Designing a minibinder against a flavin reductase-like domain

This site asks a binder to cover exposed leucine, valine and alanine side chains while accommodating the arginines, aspartates and glutamine around them. Nonpolar surface favors burial, but charged and polar groups are costly to bury without a partner. The target is a flavin reductase-like domain-containing protein from Actinomycetota, and the binder is a helical chain of 66 residues.

Target sequence: MPSPDPDTFRTAMASLPTGVTIVATSGDDGPAGATANAVTSLSIDPMLMLACLDRGSRTLLAVQAADRFSVSVLHDGQEGVARSFATKAPVAEKWAGVAWSERDGLPAIDDALLWVACDLQDVIAAGDHVILTGAVTDLATASGVPLVFHGGDYQPLG

Starting binder: SNELIRRFREAIPEIPELTEEAIQELLDFALENPIEDEFAIEQFVLAVRESGSPAFLFRVLRRYAR

The predicted pose of the binder on its target:
């Protein structure tokens, strides 16, 4: 077959289950954050995270300015958070109604299963997205059922 | 670099929040610290359009001037 078209690719990628995260940072005008499902641990030695953000993302600009970012891994009760931070709504509206706090100067979504603080390492342009790598400086975990993105929709693991 | 400065000047009319003093400080820094990478220039120009905060713009510029 010839190369797949974009719609075929998008539909096919729905078969790949992912966790759901908020990639966030702190700035002079408050927090910035976006929903990201292209996030993974990258390395143990050194401890690195990898996260992909849209090349035009306001959150990407904020991360570049702050030289730091956090990753909050969402639990199954947090679908609303995931949907809100996936929009292009004004930054203040995204954070309204969300239970969050700061830890080590970075945003932390309350009750997230995992929170990781990173110093920004590499910013790598790749097509319509950017790969961020981050050196892990702190982390915290909590119990719960993960939120999963699969089949084009959010669902609990299980 | 000349390209970054050119694109910054083109973006300024879209961002009325920047004072003349802030514009001059950003221009002076960019002249003293040339940036040639096209992706870096693109990210700075996007930052100009998203924020009238000189501090924010300086932080983005400094990251790519390293």
């Amino acid at each position: 077959m010839p190369s797949p078209d974009p719609d075929t690719f998008r539909t096919a990628m729905a078969s790949l289950p992912t966790g759901v995260t908020i990639v966030a940072t702190s700035g002079d005008d408050g927090p910035a954050g976006a929903t990201a499902n292209a996030v993974t641990s990258l390395s143990i030695d050194p401890m690195l995270m990898l996260a992909c953000l849209d090349r035009g993302s306001r959150t990407l600009l904020a991360v570049q300015a702050a030289d730091r970012f956090s990753v909050s891994v969402l639990h199954d009760g947090q679908e609303g958070v995931a949907r809100s931070f996936a929009t292009k709504a004004p930054v203040a509206e995204k954070w309204a109604g969300v239970a969050w706090s700061e830890r080590d100067g970075l945003p932390a979504i309350d009750d997230a299963l995992l929170w990781v603080a990173c110093d920004l390492q590499d910013v790598i342009a790749a097509g319509d997205h950017v790969i961020l790598t981050g050196a892990v400086t702190d982390l915290a975990t909590a119990s719960g059922v993960p939120l999963v993105f699969h089949g084009g929709d959010y669902q609990p693991l299980g | 670099s000349n390209e970054l400065i050119r694109r910054f000047r083109e973006a300024i009319p879209e961002i009325p929040e920047l004072t003349e003093e802030a514009i001059q400080e950003l221009l002076d820094f960019a002249l003293e610290n040339p940036i040639e990478d096209e992706f870096a220039i693109e990210q700075f120009v996007l930052a100009v359009r998203e924020s009238g905060s000189p501090a924010f713009l300086f932080r983005v510029l400094r990251r790519y001037a390293r």

All structures and changes in binding described here are predictions, not measurements.

The binder's third helix lies against target Arg55, Leu61 and a nonpolar strand patch around Val123, while its fourth helix reaches toward target Ala65 and Asp67. Each round makes several binder substitutions in the reference, meaning the best design so far, so their individual effects can only be inferred.

Round 1. For Phe39Asp/Gln43Arg/Leu46Ile, the model expects binding to fall sharply. No reliable complex emerges, which leaves only the old contacts to reason from. Phe39 covers target Arg55, Val123, Ala125 and Val130, a largely nonpolar bed that would suit aspartate poorly. Gln43 hydrogen-bonds to target Gln64 and the Arg55 backbone, where arginine may be too long. Isoleucine could also disturb the fit of Leu46 against target Leu61.

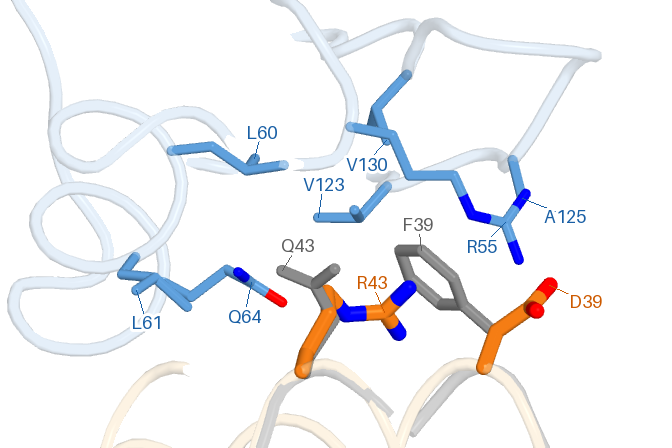
Gln43Arg and Phe39Asp overlaid on the earlier pose near target Arg55, Gln64 and Val123, with old side chains gray, new ones orange and target residues blue. In every panel, a dashed line is a polar contact in that particular model; a bond that most other predictions lack is treated as absent in the text.

Round 2. Next to the reference, the Glu42Gly/Gln43Lys/Arg59Tyr variant is predicted to bind far worse. Its position on the target is uncertain. Glycine cannot keep the salt bridge from Glu42 to target Arg55, nor tyrosine the one from Arg59 to target Asp28. Lysine donates hydrogen bonds but cannot accept them, making it a doubtful substitute for the Gln43 amide.

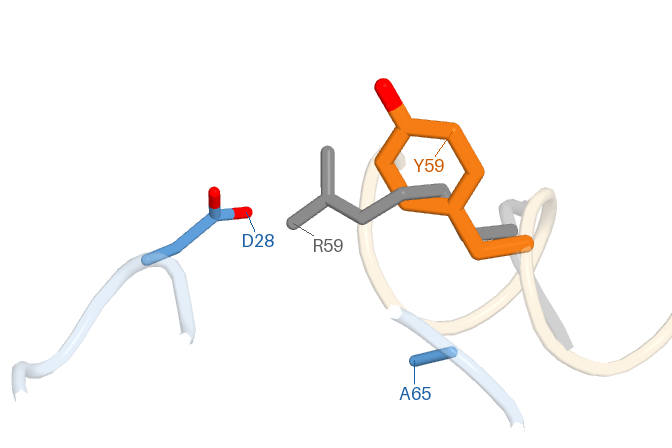
Arg59Tyr beside target Asp28 and Ala65.

Round 3. For binding to the target, Glu10Arg/Phe39Leu/Val48Ile is computed to be strongly detrimental. The model finds no convincing arrangement. Of these binder residues, only Phe39 has steady target contacts, so I suspect leucine is too small to span the patch beneath the ring. Effects of the other substitutions on the fold remain possible.

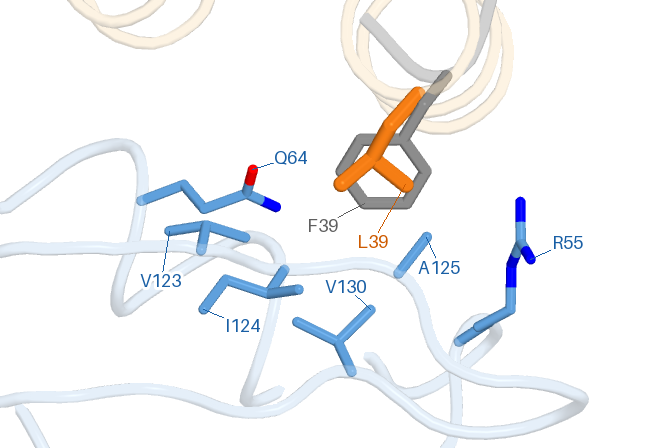
Phe39Leu among target Arg55, Val123, Ala125 and Val130.

Round 4. After Arg59Phe/Arg63His/Tyr64Leu, the predicted affinity is much lower. There is no dependable pose. In the reference, Arg63 pairs with target Asp67, hydrogen-bonds to the Gln121 backbone and rests on Gln64 and Leu120. Histidine is shorter and mostly uncharged, so it probably cannot do all this. Phenylalanine also forfeits the Asp28 salt bridge, and leucine cannot hydrogen-bond to target Gln64 as Tyr64 does.

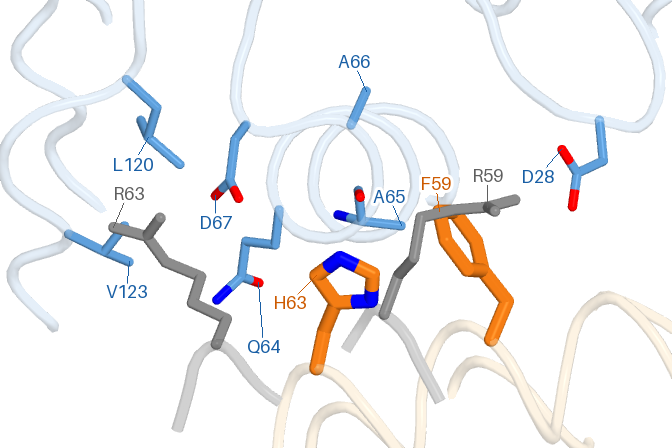
Arg63His and Arg59Phe near target Asp28, Gln64, Asp67 and Leu120.

Round 5. With Ala47Val/Phe56Asn/Arg63Tyr, binding is expected to drop steeply. The binder has no well-defined placement. Phe56 normally covers target Leu61, Ala62 and Ala65, a surface offering little to a small polar asparagine. Tyr63 has no charge for target Asp67, and valine adds bulk where Ala47 only grazes target Leu61.

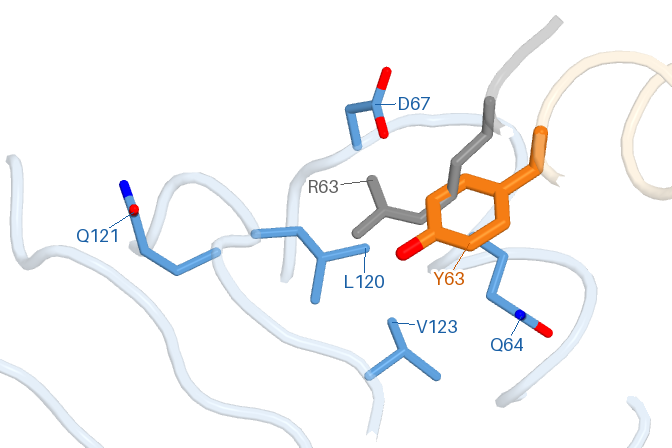
Arg63Tyr near target Gln64, Asp67, Leu120 and Gln121.

Round 6. Compared with the reference, Glu42Gln/Glu50Arg/Phe56Leu binds far worse in the model. No trustworthy complex is obtained. Glu42 pairs with target Arg55 and Glu50 lies against Arg58 and Leu61, so neutralizing the first and reversing the second plausibly makes this helix a poor match for the target's arginines. Leucine also offers less nonpolar surface than Phe56.

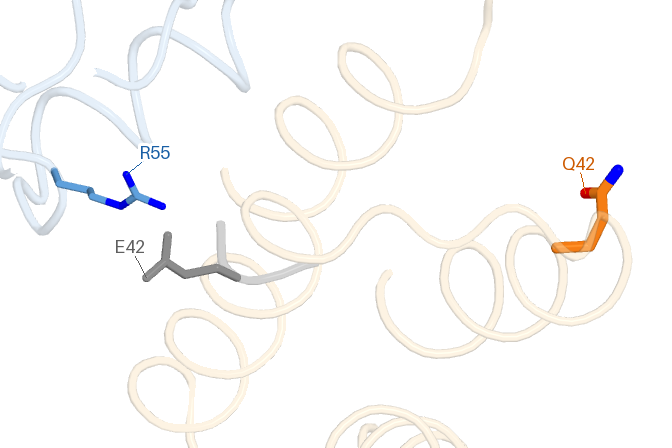
Glu42Gln overlaid on the earlier pose beside target Arg55.

Round 7. Glu50Tyr/Leu57Gly/Tyr64Leu is predicted to be beneficial for binding. Tyr50 keeps the packing on target Arg58 and Leu61 and adds a hydrogen bond to the Gly56 backbone; a ring probably covers these side chains better than glutamate does. Leu64 trades the hydrogen bond and packing with target Gln64 for nonpolar contact with Val123. Position 57 has no steady target contact before or after.

The neighbors adjust too. Binder Gln43 and Ala47 now press on target Leu61, and Arg59 hydrogen-bonds to the Ala65 backbone. Packing is lost between Gln43 and target Gln64, Phe56 and target Ala62, and Val60 and target Ala65. All three substitutions carry forward as the new reference.

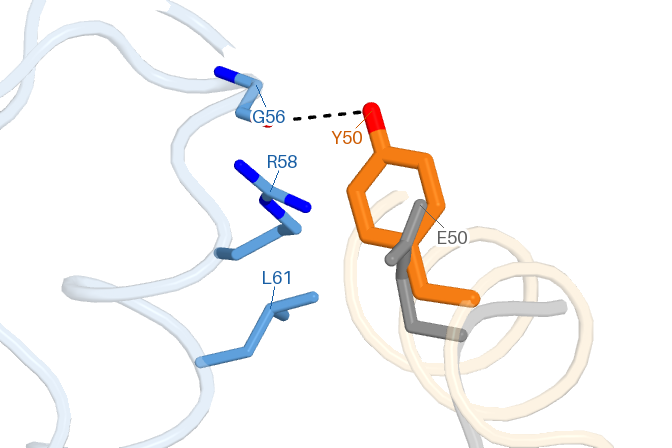
Glu50Tyr beside target Gly56, Arg58 and Leu61.

Round 8. After Gln43Thr/Phe56Ile/Arg63Tyr, the computed affinity is far lower. The pose becomes unreliable. Threonine is probably too short to link target Arg55 and Gln64, and isoleucine lacks the broad face that Phe56 lays on Leu61 and Ala65. Arg63 now hydrogen-bonds to the backbone of target Leu120 as well as Gln121 while pairing with Asp67, a network that tyrosine is unlikely to reproduce.

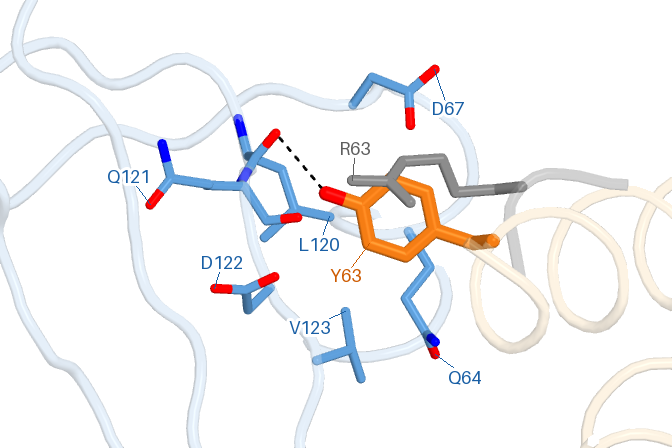
Arg63Tyr near target Asp67, Leu120, Gln121 and Val123.

Round 9. For Phe39Leu/Arg59Tyr/Arg66Gln, the model expects a large fall in binding. It cannot place the binder with confidence. The substitutions remove the charges that pair with target Asp28 and Asp67, from the fourth helix and the terminal loop respectively, and shrink the cover over the Val123 patch. Phe39Leu is shared with round 3, which adds to the suspicion that the ring matters.

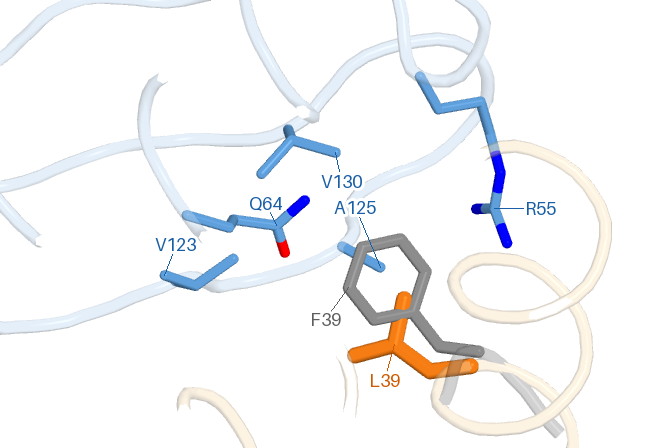
Phe39Leu overlaid on the earlier pose near target Arg55, Val123, Ala125 and Val130.

Round 10. Next to the reference, the Gln43His/Leu64Val/Arg66Ala variant is expected to bind much more weakly. No clear binding mode survives. Histidine can hydrogen-bond, but its rigid ring may miss the partners that Gln43 reaches. Valine may fall short of target Val123, and alanine gives up the Arg66 salt bridge to target Asp67.

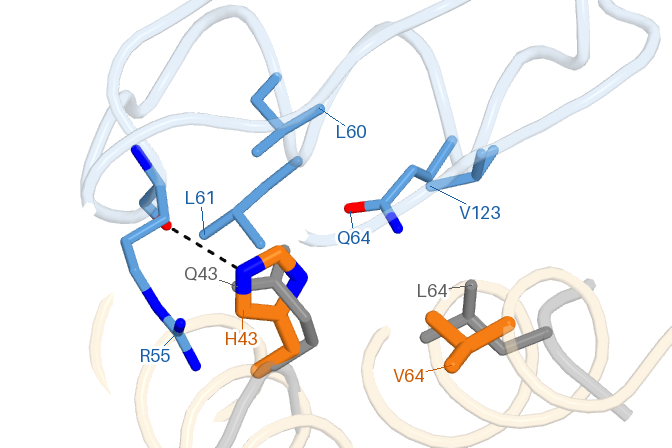
Gln43His and Leu64Val near target Arg55, Leu61, Gln64 and Val123.

Round 11. For predicted binding, Gln43Ala/Val60Leu/Arg63Phe is highly detrimental. The modelled complex is too uncertain to inspect. Neither alanine nor phenylalanine has a side chain that can hydrogen-bond, so the polar links from positions 43 and 63 cannot persist. Val60 already fits against target Leu61 and Gln64, and leucine might crowd them.

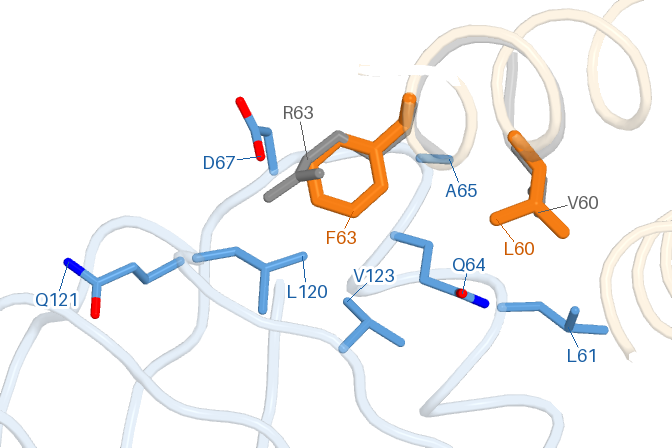
Arg63Phe and Val60Leu overlaid on the earlier pose near target Leu61, Gln64, Asp67 and Leu120.

Round 12. After Glu42Gln/Leu46Phe/Arg63Tyr, the modelled affinity is much lower. The binder finds no settled position. Both interface helices lose a charge partner for the target, one for Arg55 and the other for Asp67. Phenylalanine may also be too bulky where Leu46 meets target Leu61, which several other binder side chains already surround.

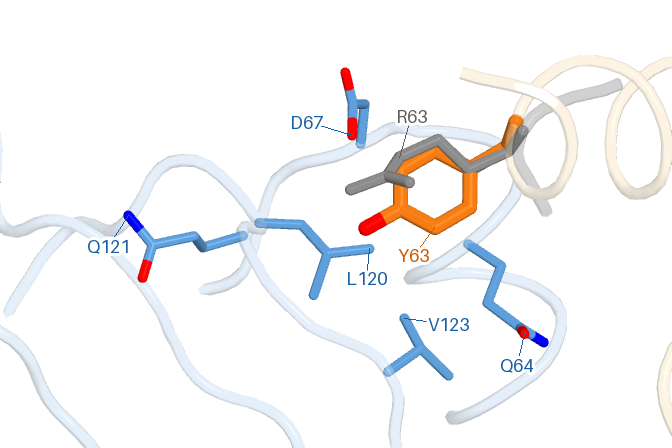
Arg63Tyr overlaid on the earlier pose near target Gln64, Asp67 and Gln121.

Round 13. With Phe39Tyr/Glu42Leu/Arg63Ile, the model expects binding to fall a long way. Again the pose is undetermined. Nonpolar residues replace the salt-bridge partners of target Arg55 and Asp67. Tyr39 keeps the ring but may push a hydroxyl into the nonpolar patch; with those charges gone too, we cannot tell whether it would be tolerated alone.

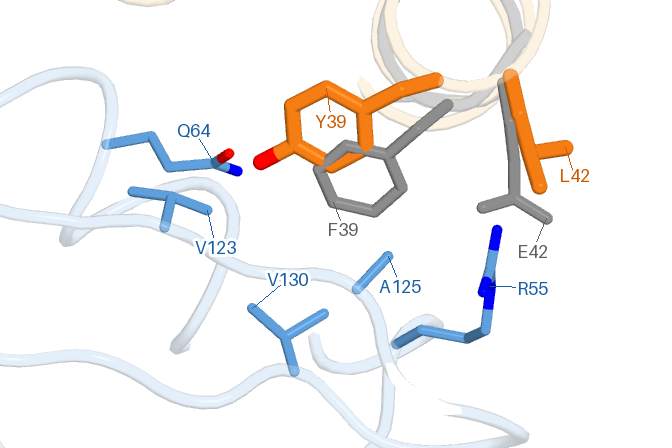
Phe39Tyr and Glu42Leu overlaid on the earlier pose near target Arg55, Val123 and Val130.

Round 14. Against the reference, the Tyr50Phe/Phe56Leu/Arg66Glu variant is predicted to bind worse. Phe50 still lies on target Arg58 and Leu61, but without the hydroxyl it loses the Gly56 hydrogen bond. Leu56 only brushes target Ala65, whereas the ring covered both Ala65 and Leu61. Glu66 makes no steady contact, as one might expect of an acid facing target Asp67. Binder Leu46 also comes off target Leu61, and Arg63 stops packing on Gln64. The complex stays recognizable, so the original residues here seem helpful without being essential to the pose.

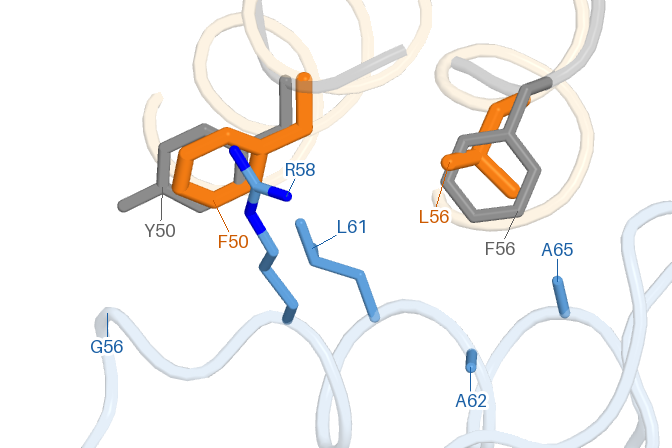
Tyr50Phe and Phe56Leu near target Gly56, Arg58, Leu61 and Ala65.

Round 15. For binding to the target, Ile12Leu/Thr19Ser/Leu26Phe is computed to be beneficial. These positions lie in the binder's first helix, a loop and the second helix, and none touches the target steadily before or after. The contacts do not explain the gain, although better internal packing is conceivable. This variant becomes the reference.

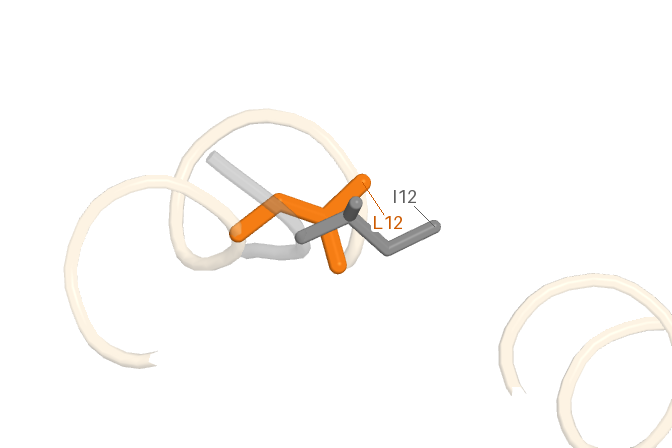
Ile12Leu, with no target residue close enough to be drawn.

Round 16. After Ser19Thr/Leu31Ala/Leu64Tyr, the predicted affinity is lower. Tyr64 regains its hydrogen bond and packing with target Gln64 but leaves Val123. Binder Arg63 now touches Val123, while losing its packing on Asp67 and its hydrogen bond to the Leu120 backbone. Together with round 7, this suggests that leucine suits position 64 better, perhaps by leaving Arg63 well placed. Positions 19 and 31 lack steady target contacts but could contribute through the fold.

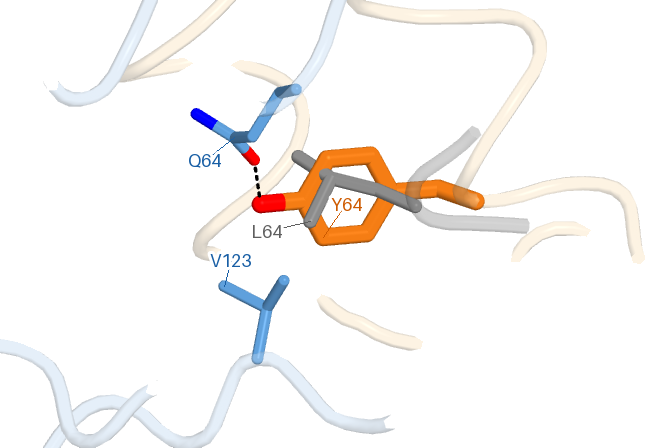
Leu64Tyr beside target Gln64 and Val123.

Round 17. For Gln43Ile/Arg63Asp/Arg66Glu, the model expects binding to fall drastically. No credible complex results. Acids replace the arginines that pair with target Asp67, probably turning attraction into repulsion, and isoleucine cannot make the hydrogen bonds of Gln43. Arg66Glu left a recognizable pose in round 14, so positions 43 and 63 are the stronger suspects.

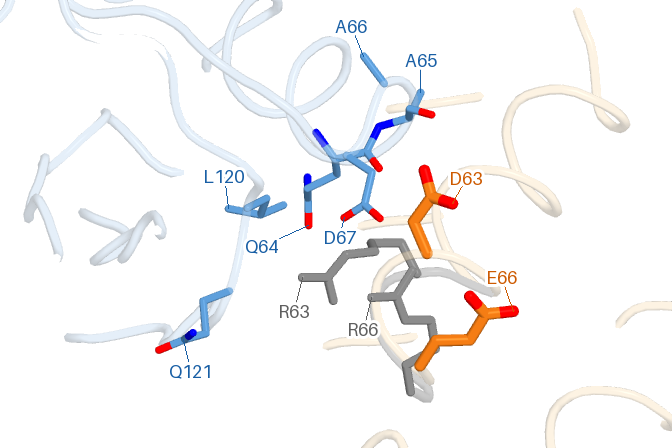
Arg63Asp and Arg66Glu overlaid on the earlier pose near target Asp67, Leu120 and Gln121.

The best design overall comes from round 15 and carries Ile12Leu/Thr19Ser/Leu26Phe/Glu50Tyr/Leu57Gly/Tyr64Leu. It has a confidently modelled interface and is predicted to bind far better than the starting binder.

Final binder: SNELIRRFREALPEIPELSEEAIQEFLDFALENPIEDEFAIEQFVLAVRYSGSPAFGFRVLRRLAR

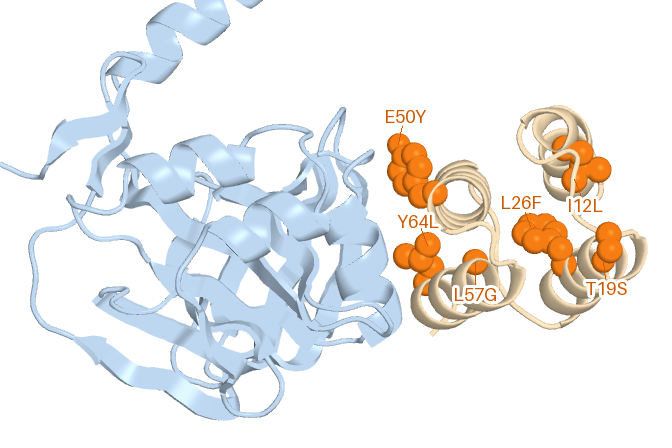
The whole final complex, with the target pale blue, the binder pale orange and side chains that differ from the start as orange spheres.

The predictions favor broad nonpolar cover with well-placed polar partners around it. On the binder, that means phenylalanine at 39 over target Val123, Ala125 and Val130, leucine at 64 against Val123, and Leu46, Ala47, Tyr50, Phe56 and Val60 around target Leu61. Tyr50 also covers target Arg58. Its hydrogen bond to Gly56 is absent from the final model, so the packing is the more consistent feature.

For the polar contacts, the predictions favor glutamine at 43 to link target Gln64 and the Arg55 backbone, and an acid at 42 for Arg55. They favor arginine at 59 for target Asp28, and at 63 and 66 for Asp67, with Arg63 also reaching the strand backbone. Every variant that replaces Phe39, Glu42, Gln43, Arg59 or Arg63 loses its reliable pose, though none is changed alone. On this computed evidence, avoid shrinking the aromatic side chains, replacing those polar partners with nonpolar groups, or putting like charges opposite the target's arginines and aspartates.